# A minibinder on the helical surface of a hydrogenase maturation protease

The binder covered a largely helical patch on a bacterial hydrogenase maturation protease. Leucine, isoleucine and tyrosine side chains formed its nonpolar middle, with a glutamate and an asparagine at one edge and lysines at another.

Target sequence: MNFRDLQLRISEFESGKIVIVGLGNPIRQDDGAGLVLLEELRKRKIVKGAKYIAAGTTPENFLGKIVAYSPQIVLFIDTVRMNAKPGSIMEIPVDEIASQGFSTHSYSIKLIEKYLRSEGIEQYIYIGIELENMGLAESLSPAVKAGINAFFQ

Starting sequence of the 69-residue minibinder: PPPTEAELFARIDETQAEIDAGTGPTVPELKELIAEVRRLAKRKKTDADPGIVGLTALANFLLRELRAQ

Computed backbone of the complex, before any changes:
Amino acid sequence: MNFRDLQLRISEFESGKIVIVGLGNPIRQDDGAGLVLLEELRKRKIVKGAKYIAAGTTPENFLGKIVAYSPQIVLFIDTVRMNAKPGSIMEIPVDEIASQGFSTHSYSIKLIEKYLRSEGIEQYIYIGIELENMGLAESLSPAVKAGINAFFQ
Amino acid sequence: PPPTEAELFARIDETQAEIDAGTGPTVPELKELIAEVRRLAKRKKTDADPGIVGLTALANFLLRELRAQ
């Protein structure tokens, strides 16, 4: 998927009722890609009035904030291992999250969704970025960097 | 040594998987997990820490889910 596809996918939701959450570890190369994509979406104002949460590796720290925003929909962005081309950006179907795991944090995301649903937040989109490398470094691999750049073309 | 915030999150996540699989926990076991989160709050000398608030919310949610079964 690309930037226009995502805009169209969320265009049906009310302005100000969208929360976008970036997950990942910024010091582990491609594991920081969800945070990089989140910042690029924020800079380009994908939707007017959206809220952006750089949750990193501690999404539990932001549950109260998400609930307080009372969003209609939450977008989660993280890296995935789904045997796609490295740097591919894709929407993960809800059924596949339960069966395939979204990331190395898939159990945590599943619990977080269940909790947020109990608080009245009913709609979720999962955006996955296929990783290439997860070493100790702050920069993305060339393939993932190229994939993020291509997403906005 | 007492569990860290990250270790308690992992235990809560494992607990959710056990509930989904029907392999546990008991209510007393889950209440003990909640008590561990409270002990972490005491070690941090605050119950207002966002991580403590988050872990408490998740653990109490799981207790409600378990009792509803």

The binder met this surface with its first and third helices. Each trial made one substitution in the parent sequence, meaning the best design up to that point, and was judged against it. All structures and outcomes here were predicted computationally, and none was verified by experiment.

## The first helix beside target Ser108 and Leu111

The first trial, p.Gln16Ser, shortened a binder glutamine that rested on target Leu111. It was computed to be favorable and entered the parent sequence. Serine only grazed target Leu111 and Lys114, while binder Glu65 gained a salt bridge to Lys114 and binder Leu62 lost contact with Leu111. A shorter side chain may have let the helices settle more comfortably, although the contacts gave no clear explanation.

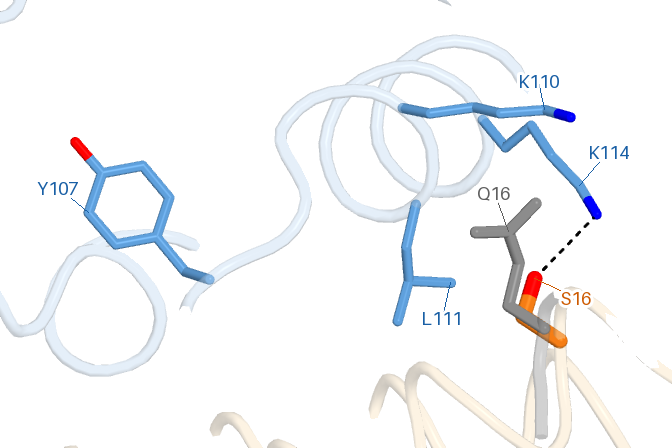
The p.Gln16Ser site, with the old side chain in gray, the new one in orange, and target Tyr107, Lys110, Leu111 and Lys114 in blue. Dashes in these pictures mark polar contacts in a single prediction; a bond that most other predictions lack is treated as absent in the text.

One turn away, p.Asp13Ile replaced an aspartate that lay against target Ser108 and hydrogen-bonded to it. This too was computed to be favorable and was kept. Isoleucine nestled against target Tyr107 and Ser108, and binder Phe9 traded contact with target Ile112 for Pro59. A nonpolar group probably suited the neighboring tyrosine better than a carboxylate, which is costly to withdraw from water.

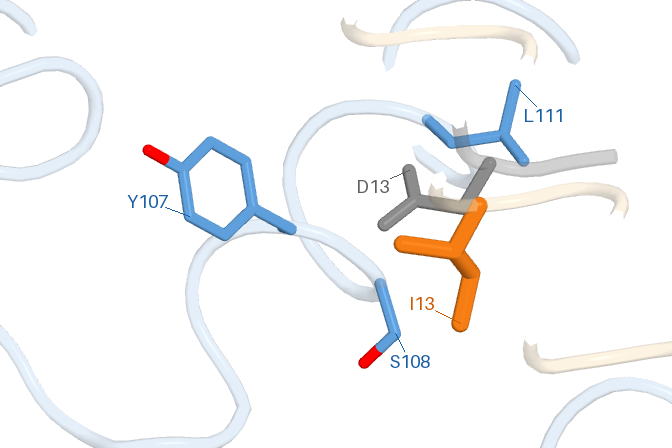
Substitution p.Asp13Ile beside target Tyr107, Ser108 and Leu111.

With p.Ile13Lys, the isoleucine touching target Tyr107 and Ser108 became a long, positively charged residue. The change was computed to be unfavorable, so isoleucine stayed. Lysine hydrogen-bonded to the backbone of target Ser106 and still touched Ser108, but left Tyr107. Binder Phe9 moved onto that tyrosine and away from target Pro59 and Ser108. Since both charged residues fared worse than isoleucine, nonpolar contact seemed to matter more here than a hydrogen bond.

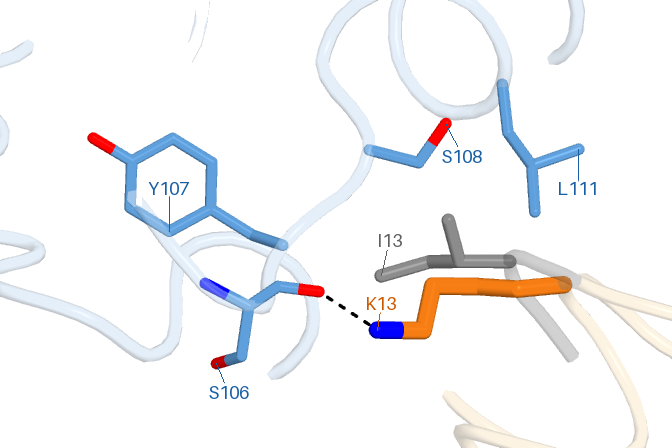
Target Ser106, Tyr107, Ser108 and Leu111 around p.Ile13Lys.

## Across the patch, from target Glu60 to Tyr115

In the third helix, p.Gly54Pro altered a glycine that only brushed target Glu60 and Leu63. It was computed to be unfavorable and was dropped. Proline made fuller contact with Glu60, but binder Phe9 lost target Pro59 and binder Pro50 lost target Asn61. Proline lacks the amide hydrogen that a helix uses for backbone bonding, so local distortion was a likely cause.

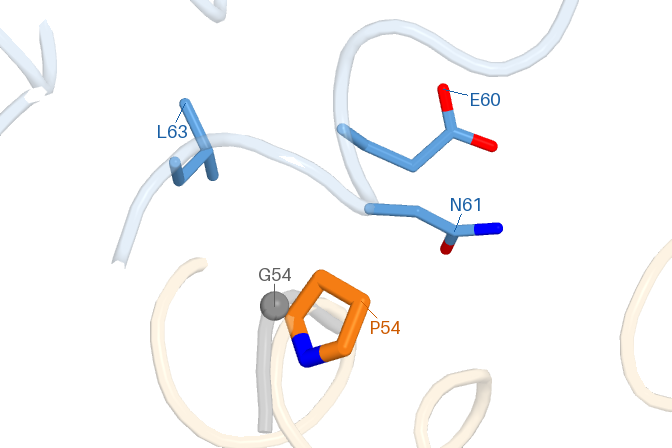
Substitution p.Gly54Pro with target Glu60, Asn61 and Leu63.

Back in the first helix, p.Phe9Pro removed an aromatic ring that lay across target Pro59, Glu60 and Ser108. The result was computed to be strongly unfavorable, and Phe9 was retained. Proline found no lasting contact with the target, and binder Leu55 also came away from Glu60. The substitution probably both removed a ring that bridged separate stretches of the target and disturbed the helix carrying it.

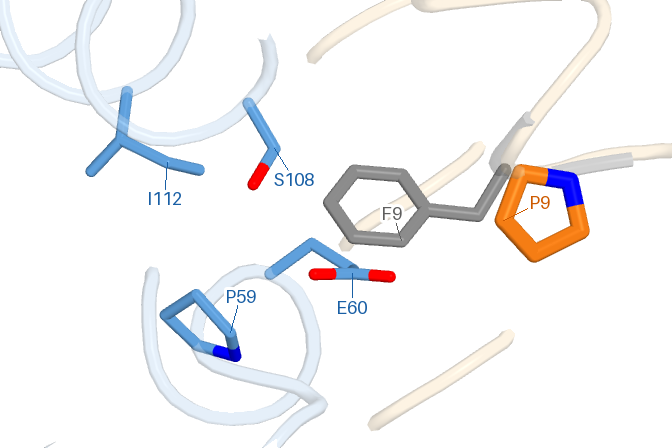
Target Pro59, Glu60, Ser108 and Ile112 around p.Phe9Pro.

Binder Phe61 sat among target Leu111, Lys114, Tyr115 and Ser118, and p.Phe61Trp enlarged its ring. This trial was computed to be unfavorable, leaving the parent sequence unchanged. Tryptophan kept those neighbors and added a hydrogen bond to Ser118. However, binder Ser16 lost the contact it had by then made with Leu111, and binder Glu65 lost its salt bridge to Lys114. The bulkier indole may have shifted the surrounding interface.

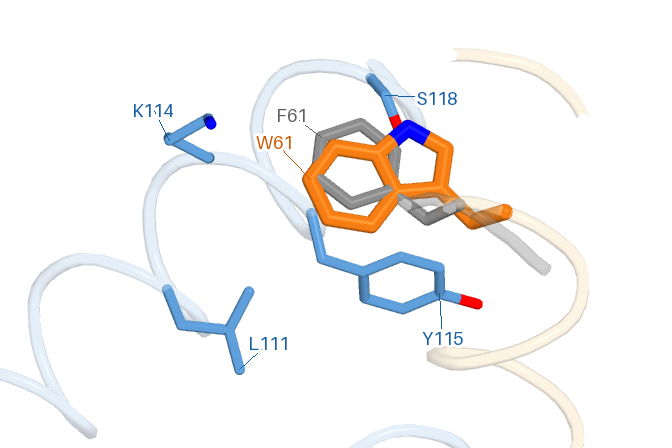
Substitution p.Phe61Trp among target Leu111, Lys114, Tyr115 and Ser118.

Near the binder's N terminus, p.Glu5Gln changed a glutamate that lay close to target Glu60, which is also negatively charged. The substitution was computed to be favorable and was carried forward. Glutamine hydrogen-bonded to target Glu60 and Asn61. Its amide has nearly the shape of a carboxylate but is neutral and can donate hydrogen bonds, so it plausibly turned a repulsion into an attraction.

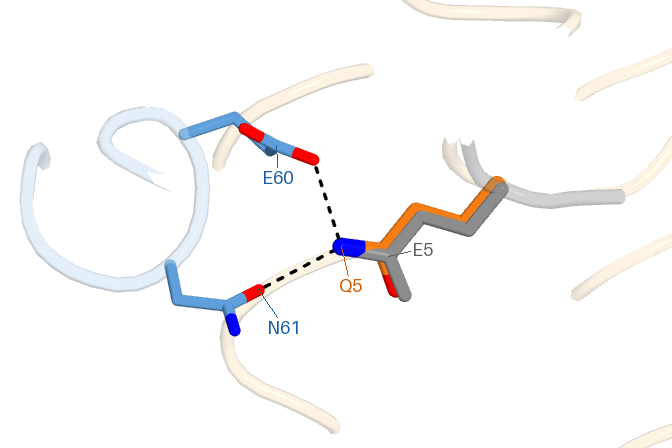
Substitution p.Glu5Gln opposite target Glu60 and Asn61.

The trial of p.Ile12Val trimmed a first-helix isoleucine that had only glancing contact with target Leu111. It was computed to be neutral and was not adopted. Valine skimmed Leu111 just as lightly, suggesting that the missing methyl group had contributed little to the interface.

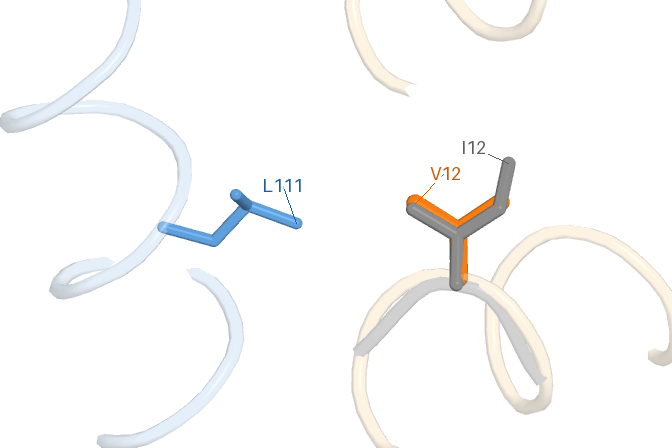
Substitution p.Ile12Val near target Leu111.

Next, p.Phe61Tyr added a hydroxyl to the binder ring lying against target Leu111, Lys114, Tyr115 and Ser118. The computed outcome was essentially unchanged, and phenylalanine remained. Tyrosine touched the same residues. Taken with the tryptophan trial, this suggested that the site accommodated a single six-membered ring, with or without a hydroxyl, better than a fused one.

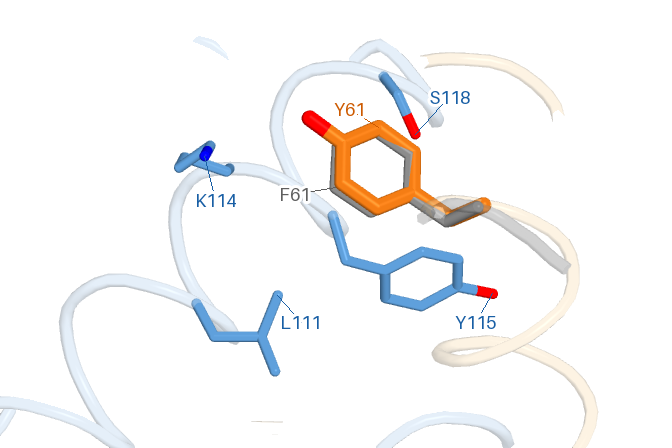
Target Leu111, Lys114, Tyr115 and Ser118 surrounding p.Phe61Tyr.

In p.Phe9His, a smaller, more polar ring replaced the one spanning target Pro59, Glu60 and Ser108. Histidine was computed to be unfavorable and was discarded. It touched Glu60 and hydrogen-bonded to it, but no longer reached Pro59 or Ser108. Binder Gln5 lost its hydrogen bonds to target Glu60 and Asn61, and binder Leu55 lost contact with Glu60. Like the proline trial, this pointed to the value of a broad nonpolar ring here.

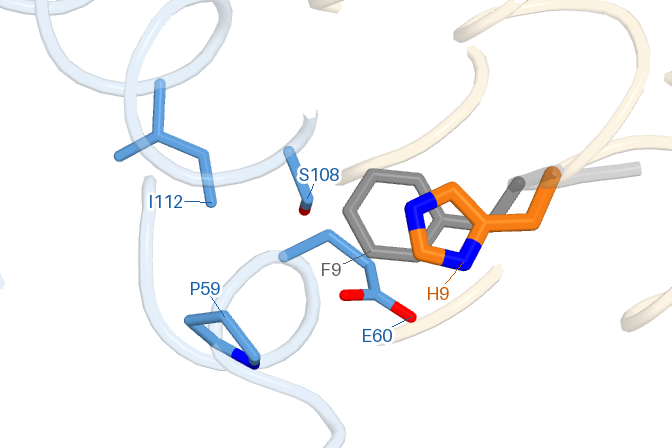
Substitution p.Phe9His with target Pro59, Glu60, Ser108 and Ile112.

## The polar edges at target Asn61 and Lys114

Early in the third helix, binder Gly51 hydrogen-bonded through its backbone to target Asn61, and p.Gly51Glu gave it a charged side chain. This was computed to be unfavorable, so glycine was kept. The hydrogen bond disappeared, and glutamate scarcely reached Asn61. Having no side chain probably allowed the backbone to approach closely, and a negative charge near target Glu60 may have added to the cost.

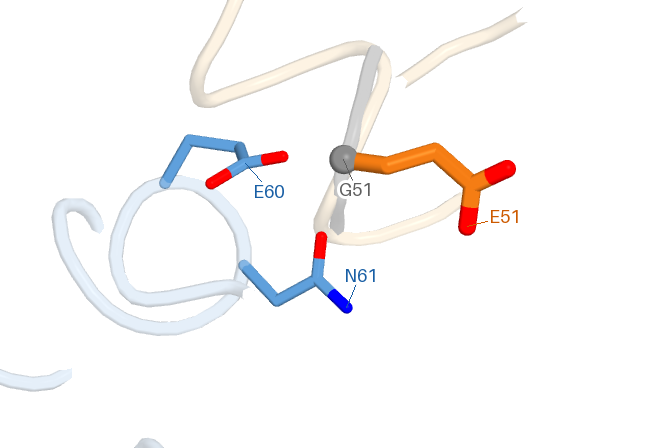
Target Glu60 and Asn61 beside p.Gly51Glu.

Toward the other end of that helix, p.Glu65Trp replaced the glutamate that formed a salt bridge with target Lys114. The effect was computed to be negligible, and Glu65 stayed. Tryptophan leaned on the lysine, while binder Asp20 also lost its salt bridge to Lys114. The new contact may have offset the lost charge pairs, or those pairs may have been worth little.

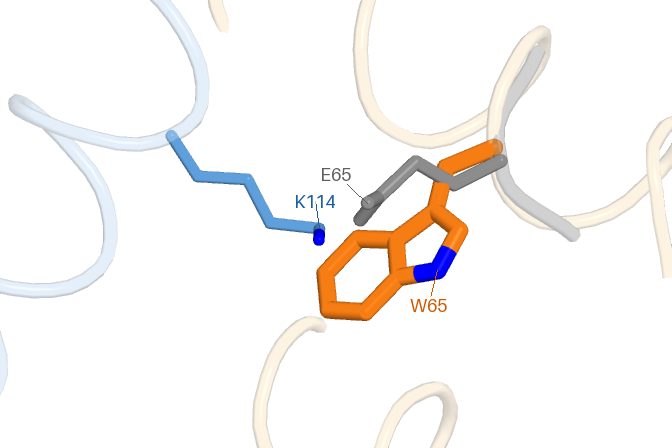
Substitution p.Glu65Trp next to target Lys114.

The same salt bridge to target Lys114 was involved in p.Glu65Gln, which removed the binder residue's charge while preserving its size. It was computed to be neutral and was not taken up. Glutamine made only faint contact with the lysine. With no new contact to compensate, the result implied that this salt bridge added little, as is common for charge pairs exposed to water.

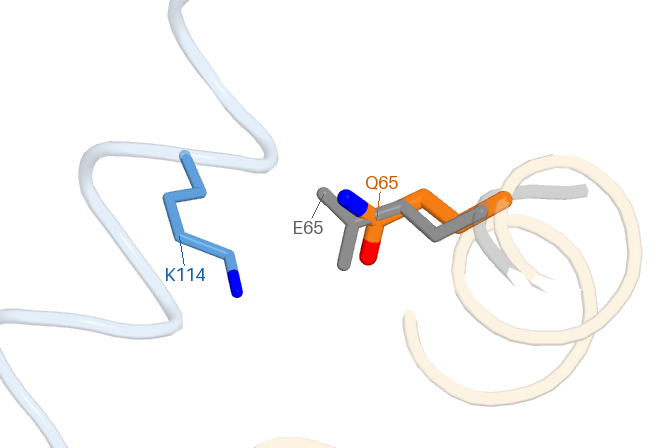
Target Lys114 opposite p.Glu65Gln.

## Around target Leu111 and Lys114

Binder Leu62 was again touching target Leu111 in the parent sequence when p.Leu62Phe made it aromatic. The change was computed to be strongly unfavorable and was rejected. Phenylalanine reached both Leu111 and Lys114, and binder Phe9 and Ile12 gained contact with Leu111. Yet binder Ser16 and Phe61 lost that leucine, and binder Asp20 lost a salt bridge to target Lys110. The larger ring apparently rearranged a closely fitted cluster.

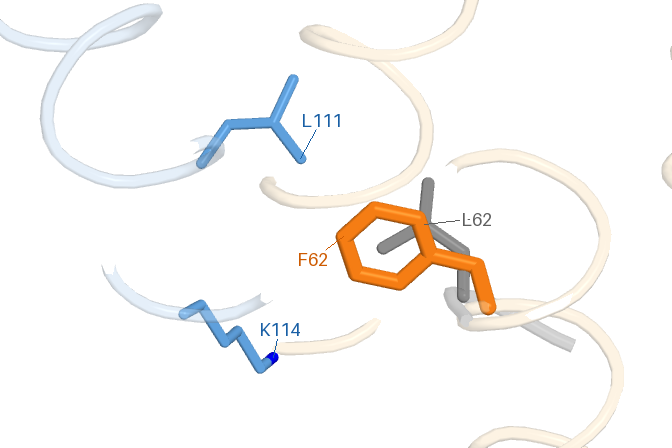
Substitution p.Leu62Phe with target Leu111 and Lys114.

On the first helix, p.Ser16Asn enlarged the serine resting on target Leu111. No appreciable change was computed, so serine remained. Asparagine kept that contact and hydrogen-bonded to target Lys114. Binder Glu65 drew against the lysine, while binder Phe61 lost Leu111. Gains and losses may have balanced, and the position seemed to accept short polar residues more readily than the original glutamine.

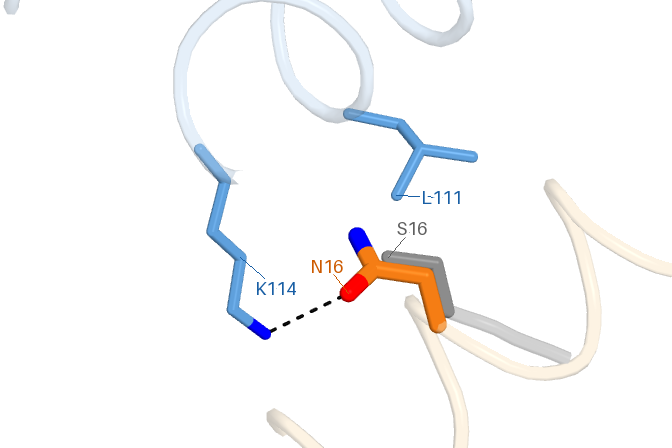
Target Leu111 and Lys114 beside p.Ser16Asn.

With p.Glu65Leu, an aliphatic residue replaced the binder glutamate paired with target Lys114. This trial was computed to be neutral, and the parent sequence stood. Leucine hardly met the lysine, which supported the inference that position 65 depended little on either charge or shape.

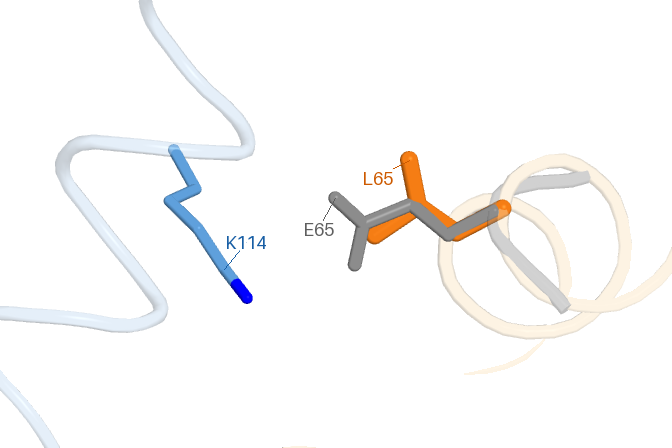
Substitution p.Glu65Leu near target Lys114.

In the middle of the third helix, p.Leu58Phe enlarged a leucine seated among target Leu63, Leu111 and Tyr115. Phenylalanine was computed to be strongly unfavorable, and leucine was retained. The ring kept those partners and also reached target Glu60 and Ile112, while binder Ser16 left Leu111 and hydrogen-bonded to target Lys114. The contacts alone did not explain so large a penalty, but a rigid ring may have overfilled a space suited to leucine.

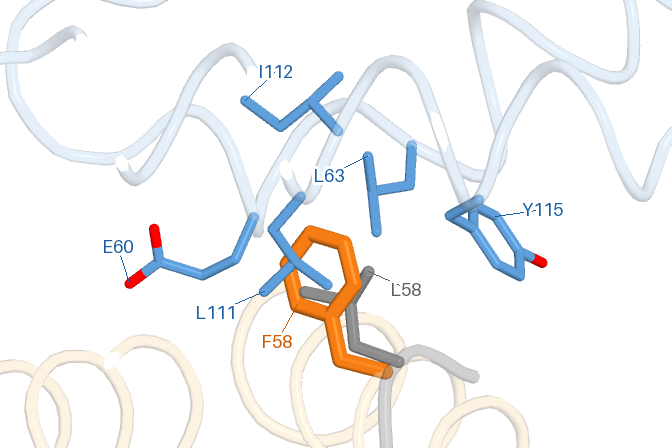
Substitution p.Leu58Phe among target Glu60, Leu63, Leu111, Ile112 and Tyr115.

## The interface as a whole

The best design carried p.Glu5Gln + p.Asp13Ile + p.Gln16Ser. It was computed to be far more favorable than the start, and its interface was predicted with confidence.

Final sequence: PPPTQAELFARIIETSAEIDAGTGPTVPELKELIAEVRRLAKRKKTDADPGIVGLTALANFLLRELRAQ

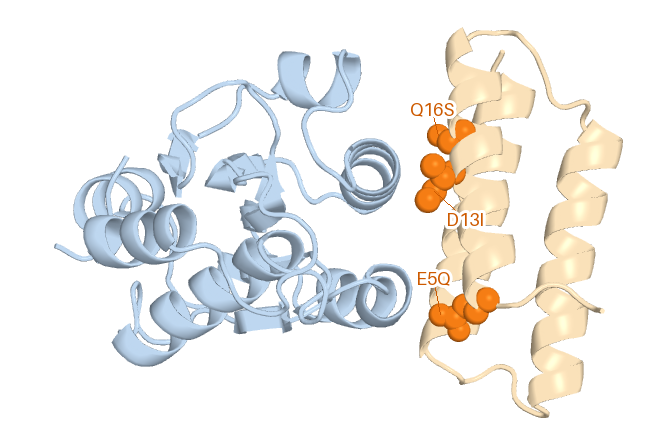
The final complex, with the target in pale blue, the binder in pale orange, and side chains that differ from the start as orange spheres.

The predictions favored a closely fitted nonpolar center. On the binder's third helix, this meant leucines at 58 and 62 against target Leu111, and phenylalanine or tyrosine at 61 beside target Tyr115. On the first helix, it meant Phe9 across target Pro59, Glu60 and Ser108, a nonpolar residue such as Ile13 against target Tyr107, and a short polar residue at 16.

At the edges, they favored a neutral hydrogen-bond donor at binder position 5, facing target Glu60 and Asn61, and glycine at 51 for its backbone bond to Asn61. Binder position 65 tolerated every replacement tried, and position 12 accepted valine. The predictions argued against proline at 9 or 54, histidine at 9, either charge at 13, glutamate at 5 or 51, phenylalanine at 58 or 62, and tryptophan at 61. On this surface, an added contact often failed to pay for disturbing its neighbors.